User: My target is a DUF2939 domain-containing protein from Hymenobacter, possibly just one domain of it, and my binder is an 80-residue minibinder.

Target sequence: MKKLLLIAVLAAVGIGGYLYYKRLVGGPEYALMQAVKAAKMHDVATFEHYVDLHTLTDDLVEQMTDQRVMEAIPGGGSMLMQGALRLLKPQLGQVARQEIVRYIEANPSGAATRPALPVKVLGMAGAIISPDSRFKGIKYNQRQGNDALVGLEFTQPRYDTTLVLEVKLQNQGDHWQVKQITNGGELARQVAQLEKQRTQKR

Starting binder sequence: SEAARRARNHRARIQVQVFAIGIEALYLPPEERRDYAERHAAELREVMREEGKGIMPDEEIDATIDPQMPIVLAILDDAA

Co-folded model of the target and the binder:
Amino acid sequence: MKKLLLIAVLAAVGIGGYLYYKRLVGGPEYALMQAVKAAKMHDVATFEHYVDLHTLTDDLVEQMTDQRVMEAIPGGGSMLMQGALRLLKPQLGQVARQEIVRYIEANPSGAATRPALPVKVLGMAGAIISPDSRFKGIKYNQRQGNDALVGLEFTQPRYDTTLVLEVKLQNQGDHWQVKQITNGGELARQVAQLEKQRTQKR
Amino acid sequence: SEAARRARNHRARIQVQVFAIGIEALYLPPEERRDYAERHAAELREVMREEGKGIMPDEEIDATIDPQMPIVLAILDDAA
Repeated sequence: MKKLLLIAVLAAVGIGGYLYYKRLVGGPEYALMQAVKAAKMHDVATFEHYVDLHTLTDDLVEQMTDQRVMEAIPGGGSMLMQGALRLLKPQLGQVARQEIVRYIEANPSGAATRPALPVKVLGMAGAIISPDSRFKGIKYNQRQGNDALVGLEFTQPRYDTTLVLEVKLQNQGDHWQVKQITNGGELARQVAQLEKQRTQKR
Repeated sequence: SEAARRARNHRARIQVQVFAIGIEALYLPPEERRDYAERHAAELREVMREEGKGIMPDEEIDATIDPQMPIVLAILDDAA
């Protein structure tokens, strides 16, 4: 009897430990850690395994070019601005993807050649990715089936603030993958207002 | 072809960055905007010519920037 109980306990611990380990390596937080590690290791292929760049950038461009976001920029609601944006919009997603890949591949010392707008648009929504921003931690992780919303908190030294970047991940079967920055438009609008206040403050 | 793709990509970079100069200038006092945009467009031209070596000729880089500058300056004036 005691030998059967010992065997059952060891099996339960082993099975439980294996299932817990699988959950850790198969979870949304693991995917985010792998994406960050891949970026630091200049490994674009692994980064794209955990981040759907095409979906992410196309959706982010749609959010950044939303009327409410553009109205937060001085003159952003003007007919001339909207006309210019309409002409550029087909290119924004491609340029953003290329600049992210260039950033991942580049030695950090090459940051001086970073382009203005795609980095600033990503930098306004992702001012959290700038050299001065620091990751503070995961503020929340809300998993519902094959979808997860993860709040990432970052410092914003330029504006003496913190921001929460909310990402949506989707279970692909054998790994989770970042699909969307759900509050990218909201962050862009907030950053635009903060920048306006900063440049008016003398 | 690969050469055409690289040229298309470089042209897109130029167009996006000229637009970005305009957005940056809008955060400045109205009297500073034109000078800011013209200075940064001149700097951008030199950077894009250097990075464009082997991709597209300087005259094509100029032909990408120059038509956009009146549009950018008009946006700045309209916002004033």

What is the site like?

Reply: It is mostly helical, with a nonpolar stretch including target M81, L85, L88 and L92, a loop around P74, and polar residues such as Q91, E99 and R102. The binder approaches mainly with helix 1, helped by helix 3. All structures and binding effects here are computed, and none has been tested experimentally.

User: With the starting binder as the baseline, is binding lost with Q17H?

Reply: No, it is predicted to improve. Binder Q17, in helix 1, only grazes target P115 and A116. Histidine hydrogen-bonds to target E99 and rests against E99 and L117, although binder A20 loses its contact with L117. The ring probably makes better use of an underused position. Q17H joins the baseline.

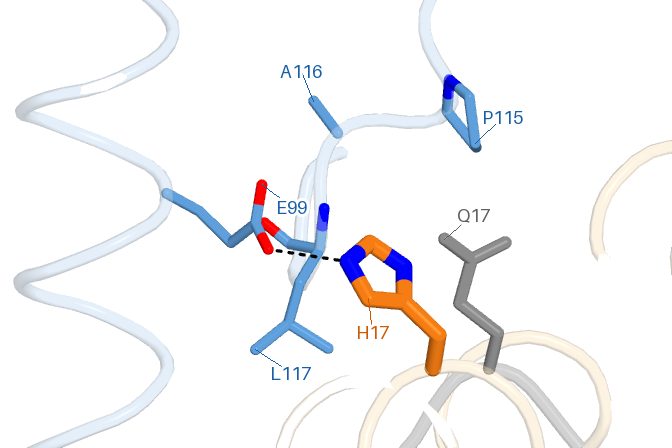
Q17H is shown near target E99, P115, A116 and L117, with the old side chain gray, the new one orange and target residues blue. The close-ups each come from a single predicted structure, whose polar contacts are dashed; the description keeps to bonds found in a majority of the models.

User: Does A12H+A79M strengthen or weaken the complex?

Reply: It is predicted to weaken it greatly. In the baseline, binder A12 in helix 1 sits against target Q91, and A79 in helix 3 just brushes target G75. The variant has no reliable modeled binding arrangement. Either larger side chain might crowd the interface, but their effects cannot be separated. Both are dropped.

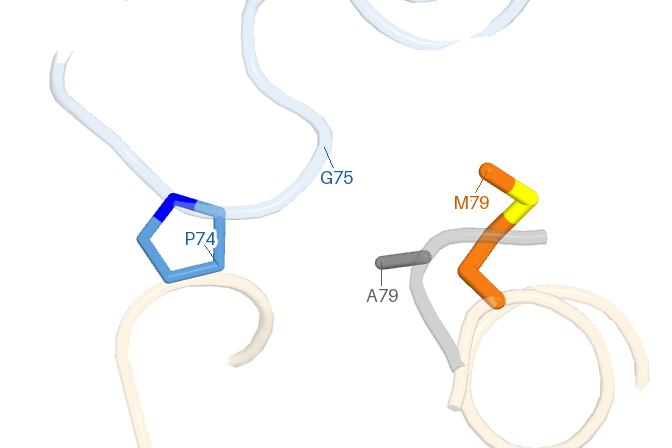
A79M is overlaid on the baseline's pose, beside target P74 and G75.

User: Which binds more tightly, H17F+I65L or the baseline?

Reply: The variant, by prediction. Phenylalanine gives up the hydrogen bond to target E99 but still lies against E99 and L117. Binder position 65, in helix 3, makes no consistent target contact with either residue. Elsewhere, binder N9 gains a hydrogen bond to target Q98, Y27 meets target K196, and E32 forms a salt bridge with target R202. A nonpolar ring may suit position 17, though this trial cannot divide the credit. Both substitutions carry forward.

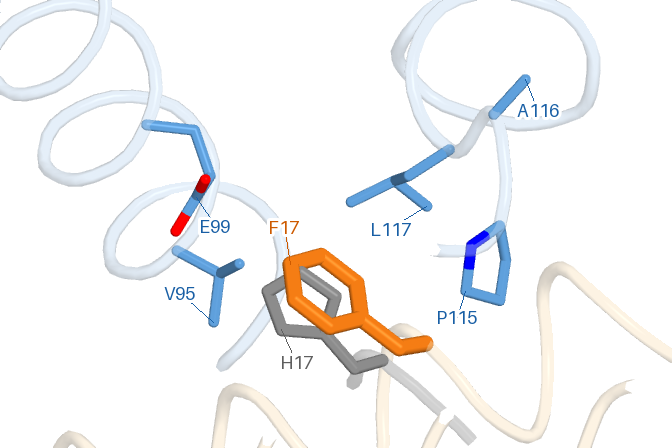
H17F is shown with target V95, E99, P115, A116 and L117.

User: Does Q15E cost any binding?

Reply: No, predicted binding is preserved. Glutamine and glutamate at this helix 1 position both hydrogen-bond to target Q91, whose amide can donate to either. The salt bridge from binder E32 to target R202 disappears with little apparent consequence. The baseline keeps Q15.

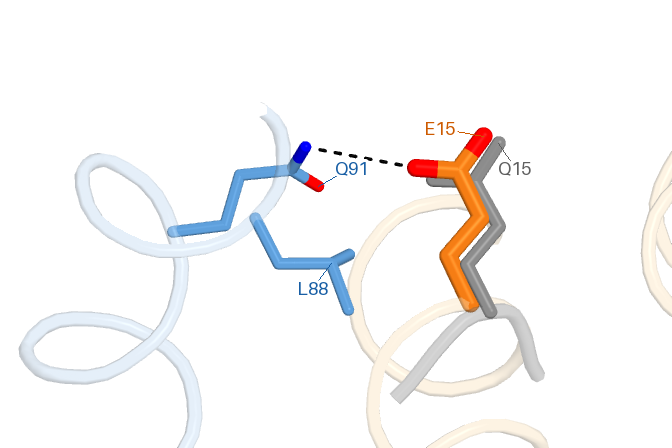
Q15E is shown beside target L88 and Q91.

User: Is the complex stronger or weaker with L26Y?

Reply: Much weaker, in the prediction. Binder L26, in helix 1, rests on target P74. Tyrosine touches P74, G75 and M81, and binder F19 picks up target A84, so the contacts alone do not explain the decline. Perhaps the long, rigid ring and its hydroxyl fit awkwardly against this loop. L26 stays.

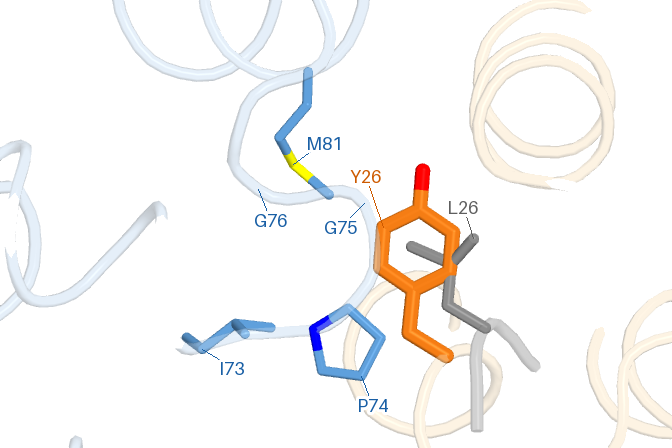
L26Y is shown with target I73, P74, G75, G76 and M81.

User: Compare Y27F with the baseline: which holds the target more tightly?

Reply: The Y27F variant is predicted to. Binder Y27, in helix 1, contacts target I73, P74, E195, K196 and T199. Phenylalanine keeps the first four and a backbone hydrogen bond to T199, trading packing on T199 for M124 and A192. Binder F17 also reaches target P118 and L26 reaches I73, while binder D78 loses a hydrogen bond to target S78. Removing the hydroxyl probably lets the ring settle among nonpolar groups. Y27F enters the baseline.

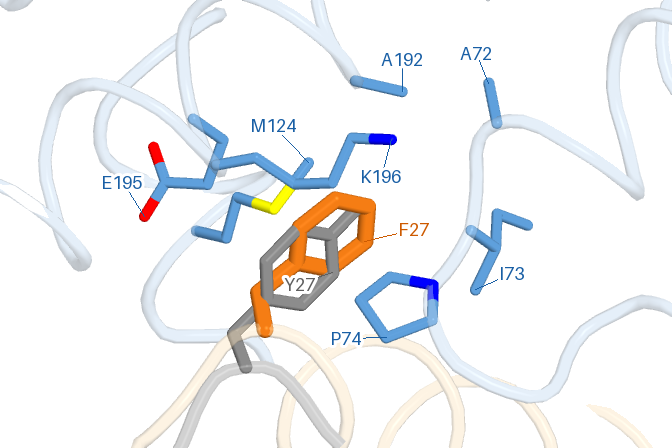
Y27F is shown among target A72, I73, P74, M124, A192, E195 and K196.

User: Is binding lost with A12N?

Reply: No, it is expected to hold steady. Asparagine sits against target Q91 just as alanine does, adding no hydrogen bond. This spot seems to accept a modest polar side chain without rewarding it. A12 remains.

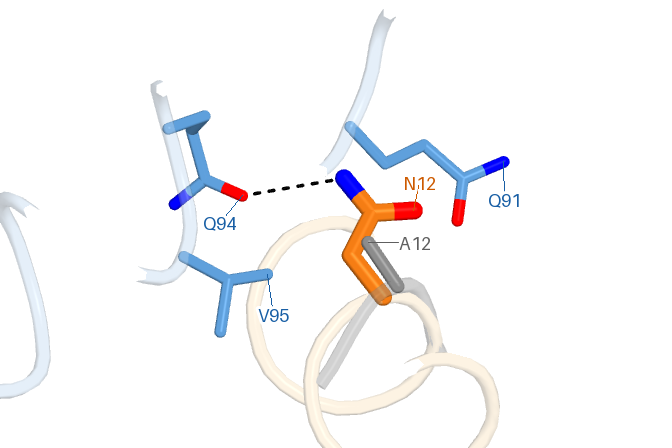
A12N is shown near target Q91, Q94 and V95.

User: Does I75L strengthen or weaken the complex?

Reply: Neither, according to the prediction. Both isomers at this helix 3 position lie against target L80 and M81, and binder D78 regains its hydrogen bond to target S78. The greasy patch appears indifferent to where the side chain branches. I75 is retained.

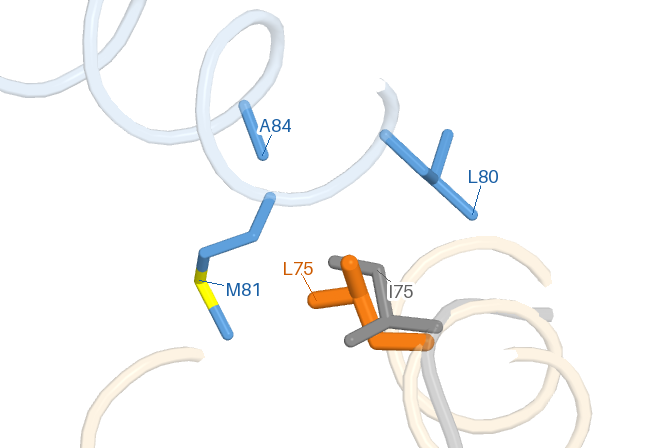
I75L is shown with target L80, M81 and A84.

User: Between F17L and the baseline, which binds better?

Reply: The baseline has the better predicted binding. Binder F17 now spans target E99, P118 and L122, whereas leucine touches only P118. Hydrophobicity alone seems insufficient: together with the earlier gain from histidine, this suggests that a ring's breadth and reach matter here. F17 stays.

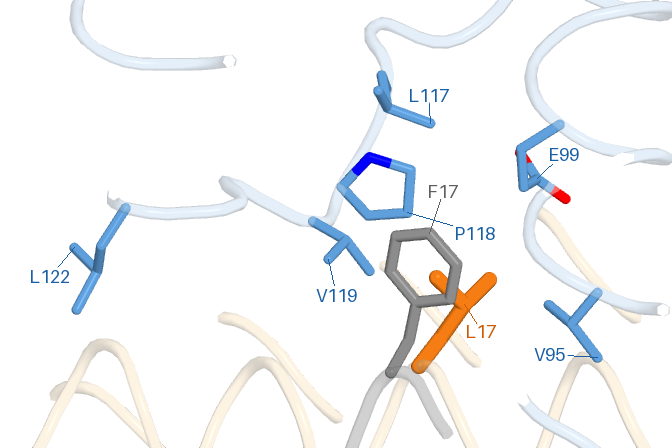
F17L is shown with target V95, E99, L117, P118, V119 and L122.

User: Does binding decline with Y36F?

Reply: No, computed binding is about the same. Binder Y36, in helix 2, hydrogen-bonds to the backbone of target G123. Phenylalanine lacks the hydroxyl and has no lasting target contact. That bond apparently adds little, perhaps because water can replace it. The baseline keeps Y36.

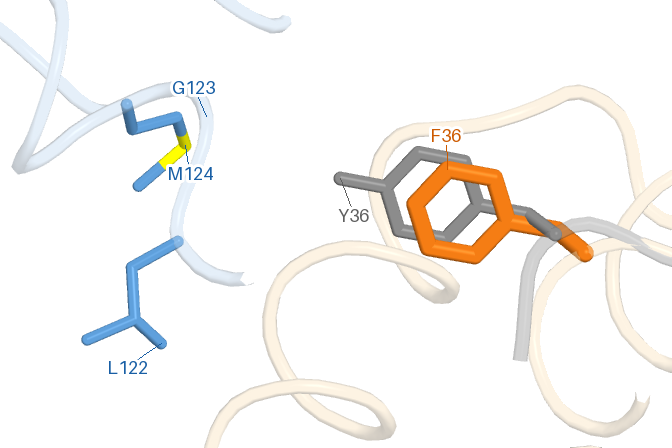
Y36F is shown beside target L122, G123 and M124.

User: Does A20W make the complex stronger or weaker?

Reply: It is predicted to do neither. Alanine at this helix 1 position touches target L122, and the far larger tryptophan has that same partner. There seems to be room for bulk, but nothing further for it to grip. A20 remains.

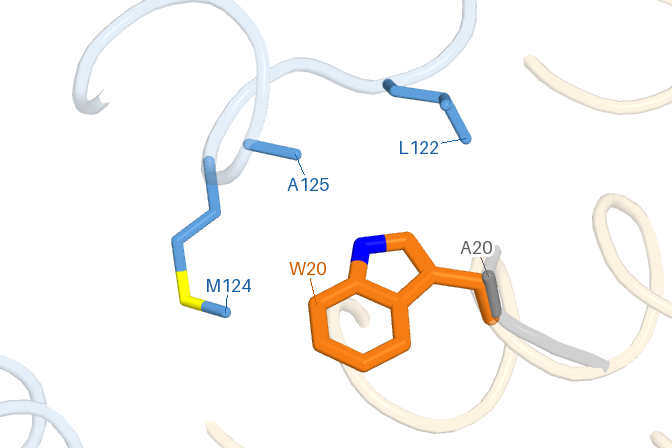
A20W is shown with target L122, M124 and A125.

User: Which binds more tightly, Y36V or the baseline?

Reply: Neither; they look equivalent in the predictions. Valine loses the hydrogen bond to target G123 and makes no regular target contact, while binder F17 slips off target P118. Taken with Y36F, this suggests that neither the hydroxyl nor the ring is essential here. The baseline is unchanged.

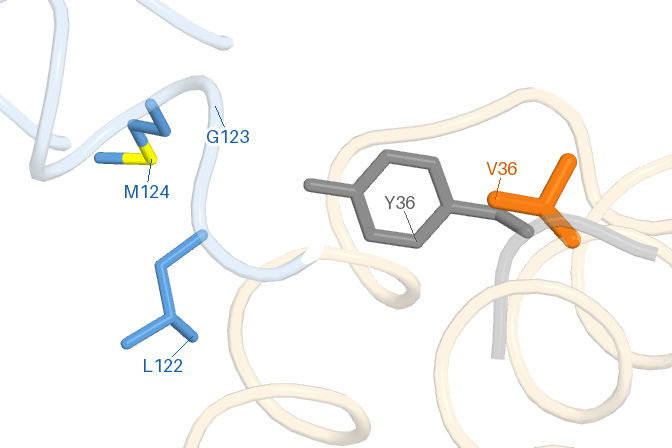
Y36V is shown near target L122, G123 and M124.

User: Is binding lost with R13N+I23K?

Reply: Yes, predicted binding falls sharply. In the baseline's helix 1, R13 forms a salt bridge with target E99 and lies against R102 despite their like charges, while I23 nestles against target I73 and M81. The variant cannot be placed on the target with confidence. Asparagine removes the charge that pairs with E99, and lysine brings a charge to a nonpolar patch. Either could be responsible, and neither is kept.

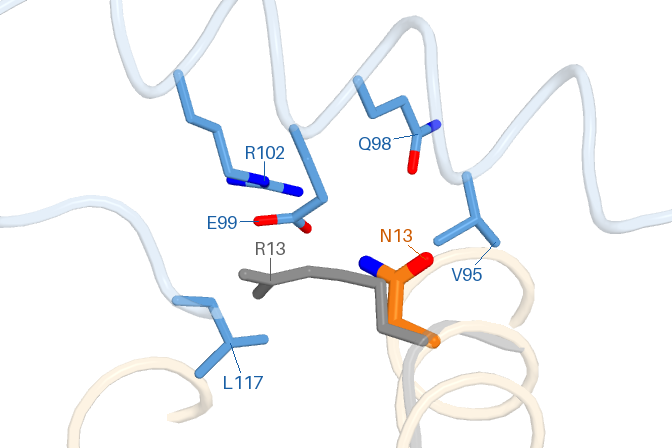
R13N is overlaid on the baseline's pose, with target V95, Q98, E99, R102 and L117.

User: Does E24F strengthen or weaken the complex?

Reply: It weakens the modeled complex. Binder E24, in helix 1, lies along target L122, G123 and M124 and hydrogen-bonds to the backbone of G123, M124 and A125. Phenylalanine touches only A125, and binder F17 loses target P118. A carboxylate can accept hydrogen bonds from backbone NH groups and a phenyl ring cannot replace it, which probably explains the loss. E24 stays.

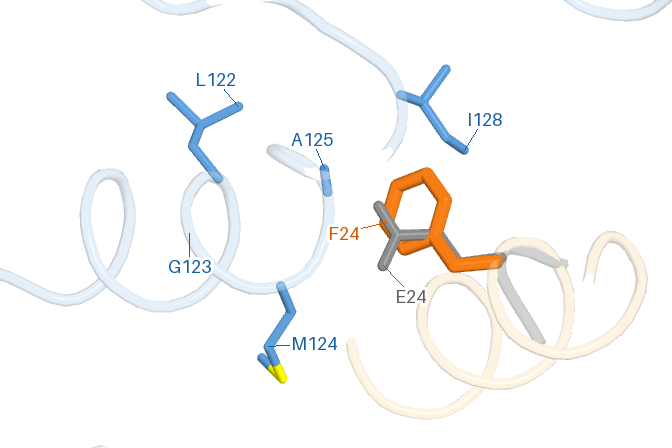
E24F is shown with target L122, G123, M124, A125 and I128.

User: Compare F27V with the baseline: which is the tighter binder?

Reply: The baseline, as modeled. Valine retains target E195, K196 and the backbone hydrogen bond to T199, but loses phenylalanine's contacts with I73, P74, M124 and A192. Binder F17 also leaves target P118, and new contacts from binder V16 to target Q91 and V47 to P115 do not compensate. Valine looks too short to fill this space, so F27 is retained.

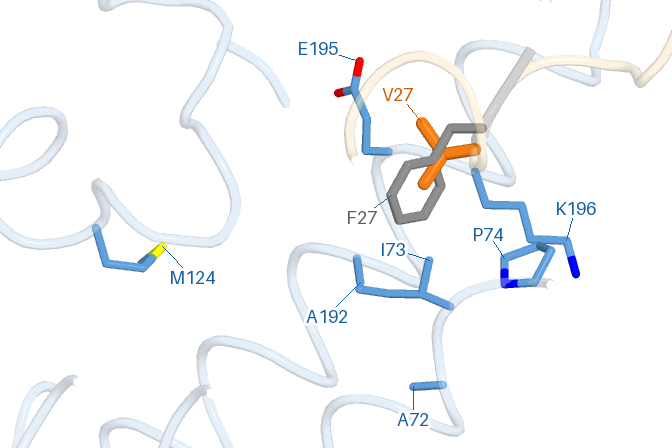
F27V is shown among target A72, I73, P74, M124, A192, E195 and K196.

User: Does E46R+D78E cost any binding?

Reply: No, it is predicted to stay about level. Binder position 46, in helix 2, has no consistent target contact with either charge. In helix 3, D78 only skims target S78 and L80, while the longer glutamate rests on both. Binder E43 also meets target K120. These contacts seem too peripheral to matter much, and neither substitution is adopted.

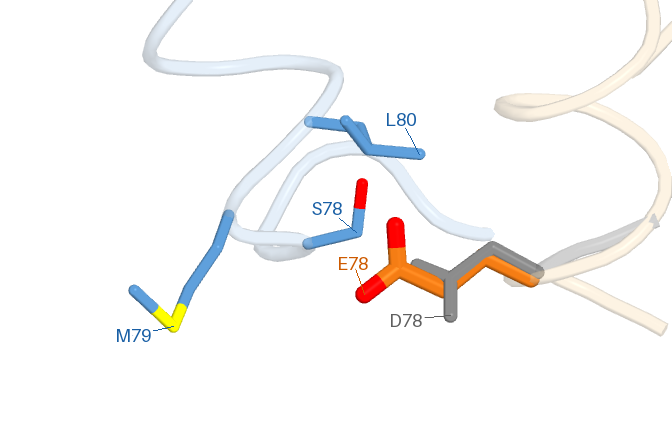
D78E is shown beside target S78, M79 and L80.

User: Which design is best overall?

Reply: The one carrying Q17F+Y27F+I65L relative to the start, with position 17 passing through histidine. It is predicted to bind far better than the starting design, with a confidently modeled interface.

Final sequence: SEAARRARNHRARIQVFVFAIGIEALFLPPEERRDYAERHAAELREVMREEGKGIMPDEEIDATLDPQMPIVLAILDDAA

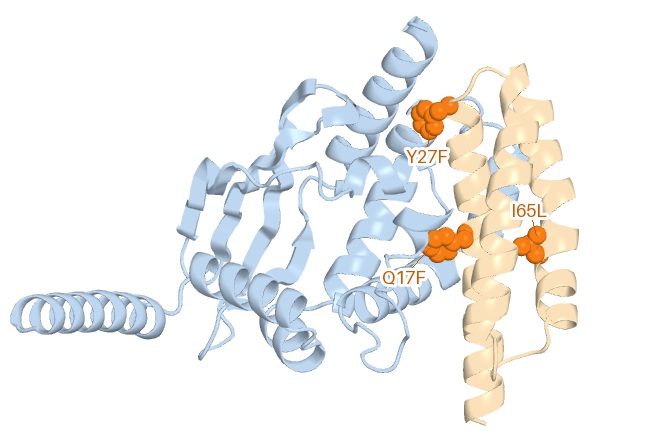
The final complex is shown with the target pale blue, the binder pale orange and side chains that differ from the start as orange spheres.

User: What does this target want from a binder?

Reply: The predictions favor an interface carried by helix 1, with three clear preferences. Binder position 17 does best with a ring spanning target E99, P118 and L122. Position 27 suits a large aromatic without a hydroxyl, set among target I73, P74, M124 and A192. Position 24 suits a hydrogen-bond acceptor such as glutamate, facing the target backbone from G123 to A125.

Binder V16, F19, I23 and I75 cover the target's nonpolar surface, and R13 pairs with target E99. Keeping them is reasonable, though only position 75 is varied alone, and it accepts leucine too. Positions 15, 20 and 36 tolerate the substitutions tried, as does 12 with asparagine, without predicted gain.

The predictions argue against smaller aliphatic residues at 17 or 27, phenylalanine at 24, tyrosine at 26, and the pairs A12H+A79M and R13N+I23K. They favor side chains that match the local shape and polarity over bulk or extra contacts alone.